# Mutating a minibinder against an Acinetobacter WYL domain-containing protein

Target sequence: MQNPQWHERMISPHTLVYTGFRWHVRAYCHQSKQFKDFLLSRIARTPVVVAIESVDPAQDQQWHEEILLTLIPNPKLNEAQKALVEKDFGMPDGRLQIPVKKALAHYTLQRYQAAITLAEADDALKYPLVLQRSDIEKLSSYLFDQAS

Starting binder, 64 residues: SDDAEARARRMLRKAARIHELMRKGSLRFLESDEDDDDDAFAFNDNGFQIEIDKDSGRIKIYPQ

Modelled complex:
């Protein structure tokens, strides 16, 4: 069993976020030169204030851009199963449309357990909801970049 | 359980400390590649998302 690795980070934070599961801080990372999410559970010791000039939160484009996620019942469900999903999630028109900040979209998808890949969509028991395919194509770079 | 509630309170105190520090400026810290067990599953998903701005302390709560 290996010891945890530690990485020094220097950030200009702007918002504390609870996603319904975890706390993170949204911040500009001075090393990677992009805005990222830093999980509080991975902050090993009390941070130290440093004299690096803060980055204006207005520069966080994904934080200020709102998008509309369209969730639909998984197409592999039969009609009875789709009706249950529509009832459980309140989808009288066969879809659920959720306005979100682009920077937080993948947390919302996790919360709904919505499939965003073809592999996930193949498992309708695990993923009774899917992100509408047109949204997957439009948003794929943003949805997957959060993993870094 | 009492353990889950204690973990939630510790994470809230940590969040409050981070909020206080981030209001003062940029931060330097050590990031672990593993999660602290104290964070894990401390809250049931109750359908709320919370945002706390660094400057105003404004809290925005979004029902999910």
């Amino acid at each position: 069993m290996q010891n945890p690795q530690w990485h020094e980070r220097m950030i200009s934070p702007h918002t504390l976020v609870y996603t319904g599961f975890r706390w993170h801080v949204r911040a500009y990372c001075h090393q990677s030169k992009q805005f990222k999410d830093f999980l509080l559970s991975r902050i090993a010791r009390t941070p130290v204030v440093v004299a690096i000039e803060s980055v204006d939160p207005a520069q966080d484009q994904q934080w200020h851009e709102e998008i509309l996620l369209t969730l639909i019942p998984n197409p592999k469900l039969n009609e009875a199963q789709k009706a249950l999903v529509e009832k459980d999630f309140g989808m009288p028109d066969g879809r659920l449309q959720i306005p979100v900040k682009k920077a937080l979209a993948h947390y919302t998808l996790q919360r709904y357990q919505a499939a965003i890949t073809l592999a996930e969509a193949d498992d309708a028991l695990k993923y009774p909801l899917v992100l509408q395919r047109s949204d997957i194509e439009k948003l794929s770079s943003y949805l997957f970049d959060q993993a870094s | 359980s009492d353990d889950a509630e204690a973990r939630a309170r510790r994470m809230l105190r940590k969040a409050a400390r981070i909020h206080e520090l981030m209001r003062k400026g940029s931060l330097r810290f050590l990031e672990s590649d593993e999660d602290d067990d104290d964070d894990a599953f401390a809250f049931n998903d109750n359908g709320f998302q919370i945002e706390i701005d660094k400057d105003s302390g404004r809290i925005k709560i979004y029902p999910q």

The site centered on the target's strands and adjoining loops. Binder helix 1 lay against target W23, L40 and P47. Binder strand 1 made backbone hydrogen bonds with target H7, R9 and I11, and strand 2 with target L16 and Y18. An acidic binder loop faced target R22, S41 and R42.

All structures and binding effects were predictions from computer models, not measurements. Each mutant was made from, and compared with, the best design so far, called the working design.

## Strand 1 and its neighbors

The first mutant was K14M/E31R/F48Q. Binder K14 had hydrogen-bonded to the backbone of target L40 and I43, E31 had formed a salt bridge with target R9, and F48 had grazed target Y18–G20. It was predicted to bind far worse. Q48 gained a backbone bond to target G20, but methionine could not replace the lysine's hydrogen bonds, and R31 put a positive charge beside target R42. Both changes probably contributed.

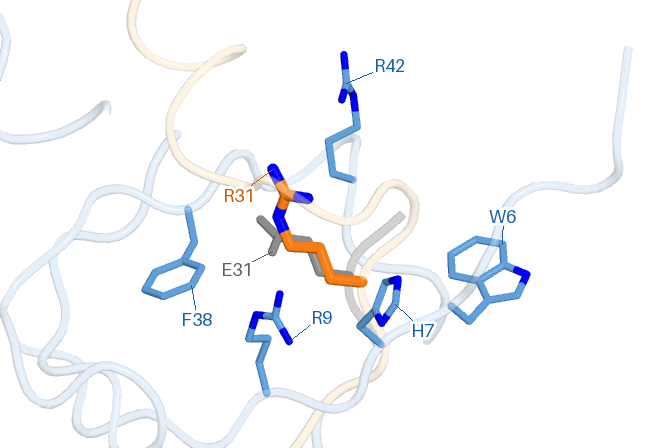
E31R near target R9, F38 and R42, with the old side chain gray, the new one orange and target residues blue. Dashes in these pictures mark polar contacts in a single prediction; some don't hold up in repeat predictions, and the text doesn't count them.

L21M/L27Q/F29L altered hydrophobic contacts: L21 with target P47, L27 with target P13, P47 and V49, and F29 with target R9, I11, F38, I43 and P47. These mutations were predicted to be very harmful, and no reliable pose emerged. A polar glutamine and a smaller leucine plausibly fitted this largely nonpolar patch poorly.

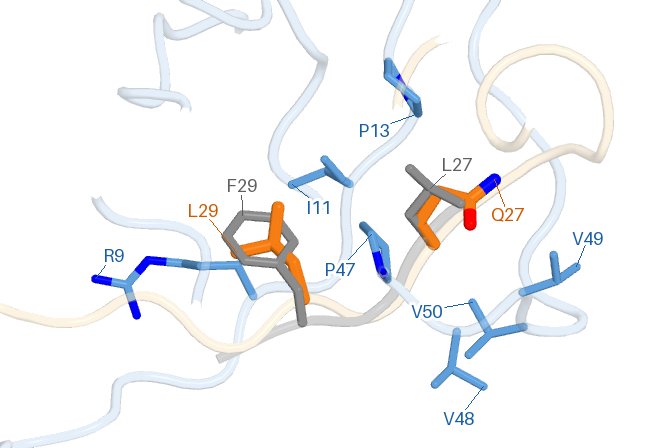
F29L and L27Q near target I11, P13, P47 and V49.

## The acidic loop and the edges of the site

In D35E/D45F, the original D35 had formed salt bridges with target R22 and R42, while D45 had no steady partner. Predicted binding was about the same, and the mutant was not kept. E35 retained the R22 bridge and reached target L39 but gave up the R42 bridge, perhaps an even trade. F45 found no lasting contact.

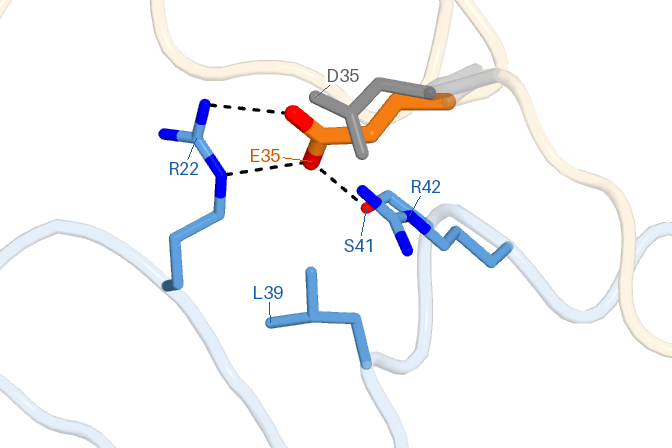
D35E with target R22, L39, S41 and R42.

I18Q/G25A/E51A came next. I18 had rested on target L40 and P47, G25 had brushed target P13, V49 and S54, and E51 had lain against target W63 and paired with target K101. Much worse binding was predicted. Without a trustworthy pose, the loss of nonpolar packing, loop flexibility or the salt bridge could each have been responsible.

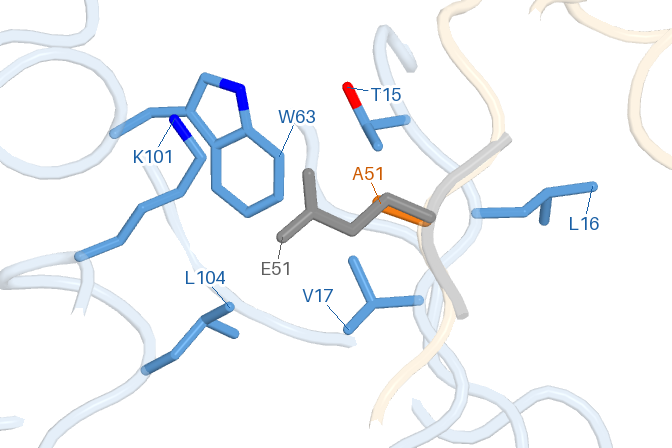
E51A near target W63, K101 and L104.

D33A/F43Y replaced D33, backbone-bonded to target Q5, and F43, which skimmed target Y18. The pair was predicted to be harmless but offered no gain and was set aside. A33 kept the Q5 bond, which needs no particular side chain, and Y43 only grazed target F21.

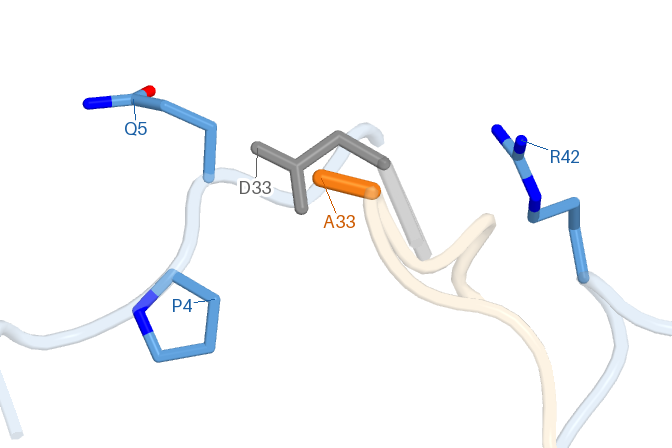
D33A beside target P4, Q5 and R42.

## Helix 1 and the strand ends

Before L12V/H19N/S32N, L12 had contacted target W23, H19 had lightly touched target L16, and S32 had sat against target W6 and R42. This mutant was predicted to bind worse. N19 settled against L16, but the shorter V12 scarcely reached W23 and N32 lost W6. Reduced contact with these tryptophans may have been the cost.

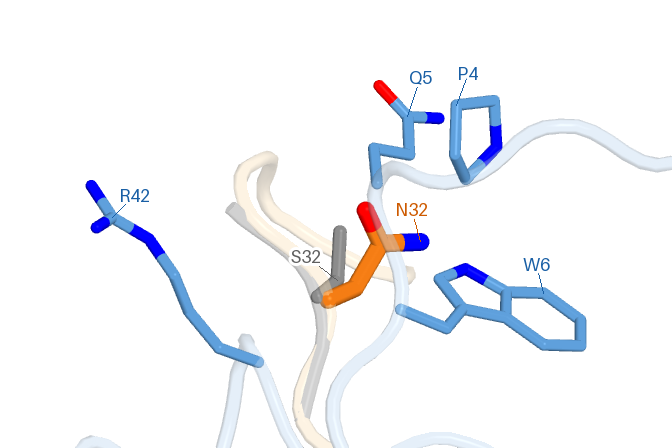
S32N with target W6 and R42.

K14D/E51D changed the lysine bonded to the target backbone at L40 and I43, and the glutamate paired with target K101. The prediction was for far worse binding. D14 hardly reached L40, and D51 had no stable partner. Aspartate cannot donate the lysine's hydrogen bonds and may have been too short at position 51.

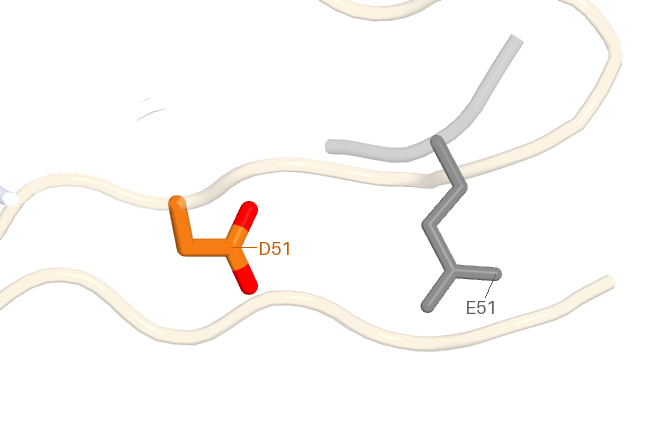
E51D, with the old binder superimposed on the new pose.

## Loops and strand 1 side chains

S26N/F48K replaced S26, which hydrogen-bonded to target S12, V50 and I52, and the loosely engaged F48 near target Y18–G20. It was predicted to bind better and became the working design. N26 kept those bonds and added one to target S54, apparently through its longer amide side chain. K48 made a backbone bond to target G20. Either mutation could have supplied the gain.

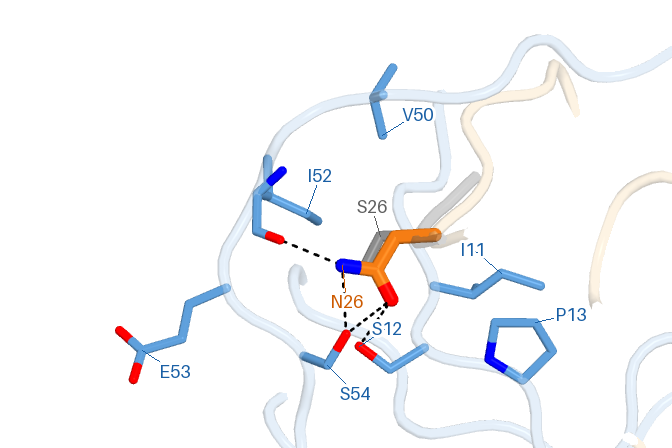
S26N among target S12, V50, I52 and S54.

E31L/A40V changed E31, the partner of target R9, and A40, which just reached target R22 and S41. The combination was predicted to be harmful. L31 lay against target R9, F38 and R42, and V40 against R22, while binder D36 lost its backbone bond to S41. Nonpolar contact seemed a poor substitute for a negative charge among these arginines.

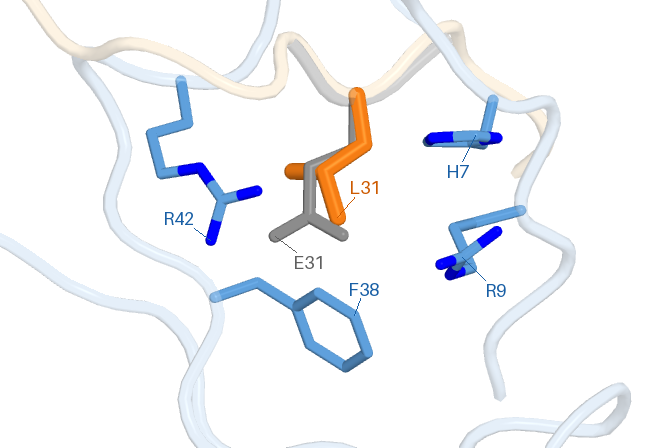
E31L near target R9, F38 and R42.

In A15I/D35E/F41D, A15 had touched target W23, D35 had bridged target R22 and R42, and F41 had lacked a steady contact. Better binding was predicted, and all three mutations entered the working design. I15 presented a larger hydrophobic group to W23, which binder F43 now also touched. E35 kept the R22 bridge and reached target L39, while D41 stayed unengaged. Since D35E had brought no gain alongside D45F, the other mutations may have mattered here, but none was tested alone.

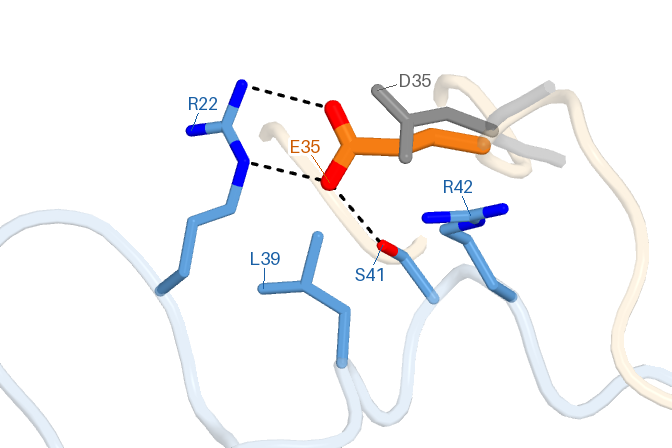
D35E beside target R22, L39, S41 and R42.

N26S/E35D reverted N26, which lay against target S12, I52 and S54, and E35, which contacted target R22, L39, S41 and R42. The reversion was predicted to bind worse. S26 still hydrogen-bonded to S12 and S54 but no longer packed against them, suggesting that asparagine offered a closer fit. D35 regained the R42 bridge but lost L39, and binder A40 lost its backbone bond to R22.

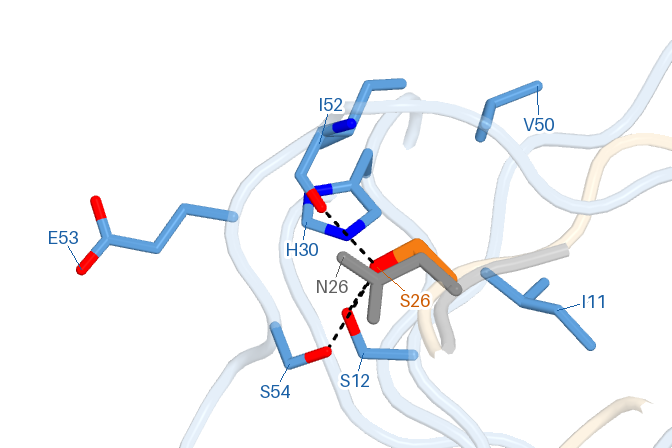
N26S with target S12, V50, I52 and S54.

F29Y/E34L altered F29, set among target R9, I11, F38, I43 and P47, and E34, at the fringe of target S41 and R42. Little change in binding was predicted, and the working design stood. Y29 lost I11 and F38 but held the other contacts, so an aromatic ring may have sufficed. L34 remained peripheral.

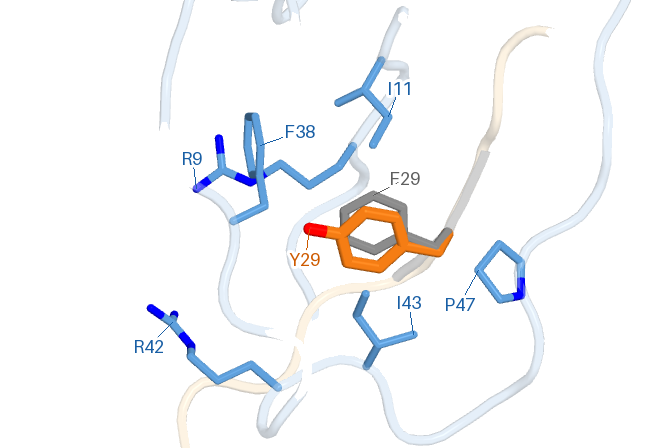
F29Y among target R9, I11, F38, I43 and P47.

## The arginine patch and surrounding contacts

E20R/E35D/D45P changed E20, which had no regular partner, E35 at target R22 and L39, and D45, whose backbone bonded to target Y18. It was predicted to be harmful. Neither R20 nor P45 engaged the target steadily, and proline has no backbone NH to donate. D35 again lost L39, and the backbone bonds from binder A40 and K48 to target R22 and G20 disappeared, probably adding to the cost.

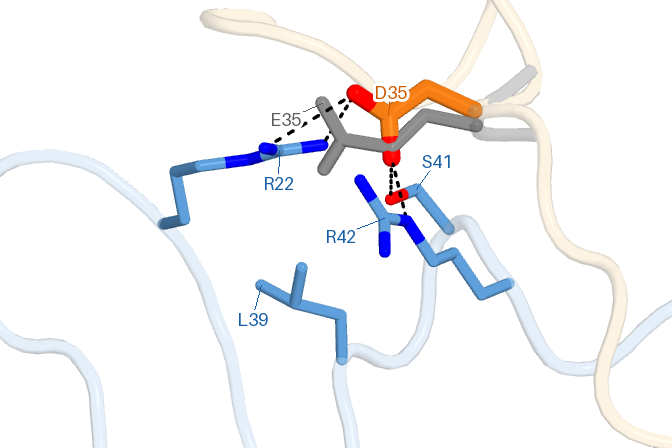
E35D near target R22, L39, S41 and R42.

L21G/L27Y/A40R replaced L21 on target P47, L27 on target I11, P13, P47 and V49, and A40 at target R22. Binding was predicted to be far worse. Y27 preserved the leucine's contacts, but G21 lost P47 and R40 brought a like charge close to R22. Lost packing, charge repulsion and glycine's tendency to destabilize helices were all plausible causes.

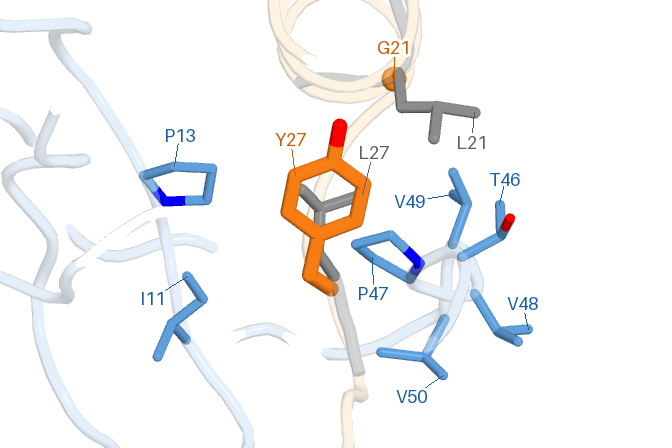
L27Y and L21G near target I11, P13, P47 and V49.

E35D/Q49E shortened E35 at target R22 and L39 and changed Q49, which hydrogen-bonded to and lay against target R111. This mutant was predicted to bind worse. E49 formed a salt bridge with R111 but lost the packing, and D35 bridged R22 and R42. As in the other E35D mutants, the L39 contact and binder A40's bond to R22 were lost, hinting that these mattered more than extra salt bridges.

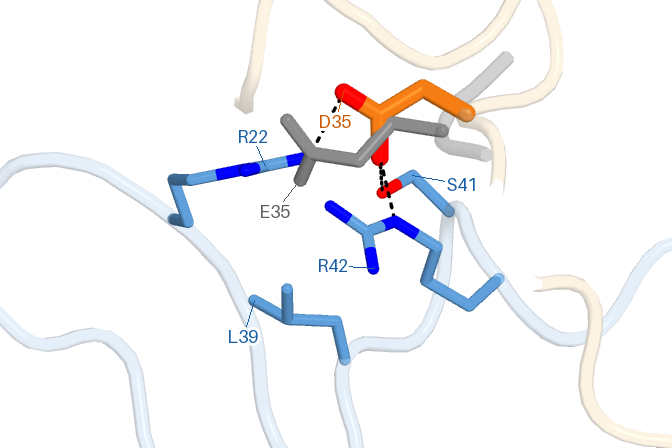
E35D with target R22, L39, S41 and R42.

E35K/Q49E/I52L changed the partners of target R22 and R111, along with binder I52, which touched target W23 and backbone-bonded to target L16. It was predicted to be strongly harmful. None of the new residues held a steady contact, and binder D36 and D39 lost target S41. Repulsion between K35 and the target's arginines was a likely contributor, although strand 2 contacts were lost too.

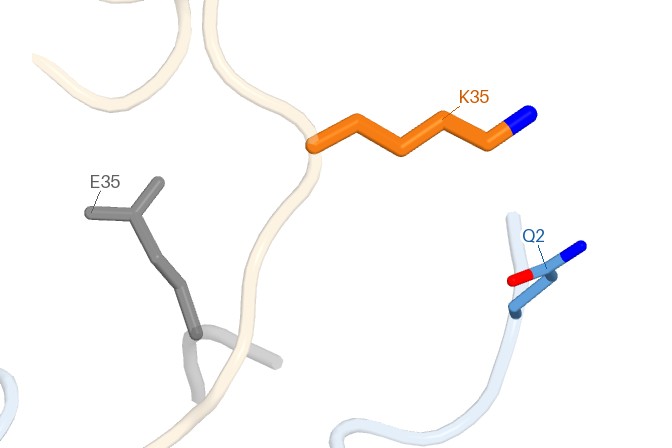
E35K and target Q2, with the old binder superimposed on the new pose.

## The final design and its interface

The best design overall carried A15I/S26N/D35E/F41D/F48K. It was predicted to bind far better than the start, with a confidently modelled interface.

Final sequence: SDDAEARARRMLRKIARIHELMRKGNLRFLESDEEDDDDADAFNDNGKQIEIDKDSGRIKIYPQ

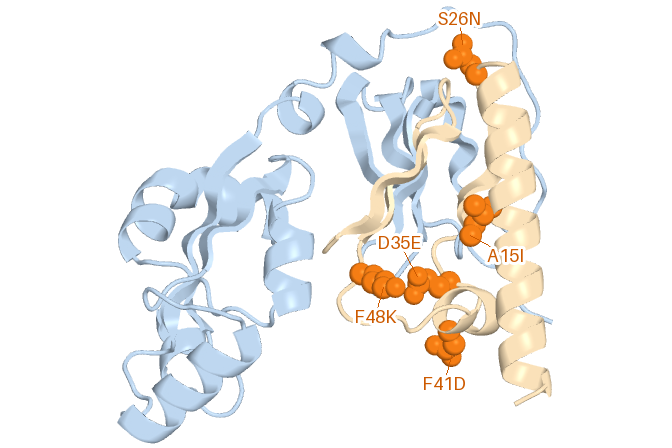
The final complex, with the target pale blue, the binder pale orange and side chains that differ from the start as orange spheres.

Every mutant combined several changes, so preferences at single positions remain inferences. The predictions favored backbone pairing along both binder strands, supported by hydrophobic side chains: I15 against target W23, I18 against target L40, L21 and L27 against target P47, and an aromatic residue at binder position 29.

Among the binder's polar residues, they favored K14 for the target backbone at L40 and I43, N26 for target S12 and S54, and K48 beside target G20. Glutamates were preferred at 31 and, in the later designs, at 35, facing the target's arginines, and at 51 for target K101. Binder positions 33 and 34 appeared tolerant. The changes to avoid were positive charges near target R9, R22 and R42, smaller or polar residues in the hydrophobic patch, and aspartates in place of the longer residues at binder positions 14, 35 and 51.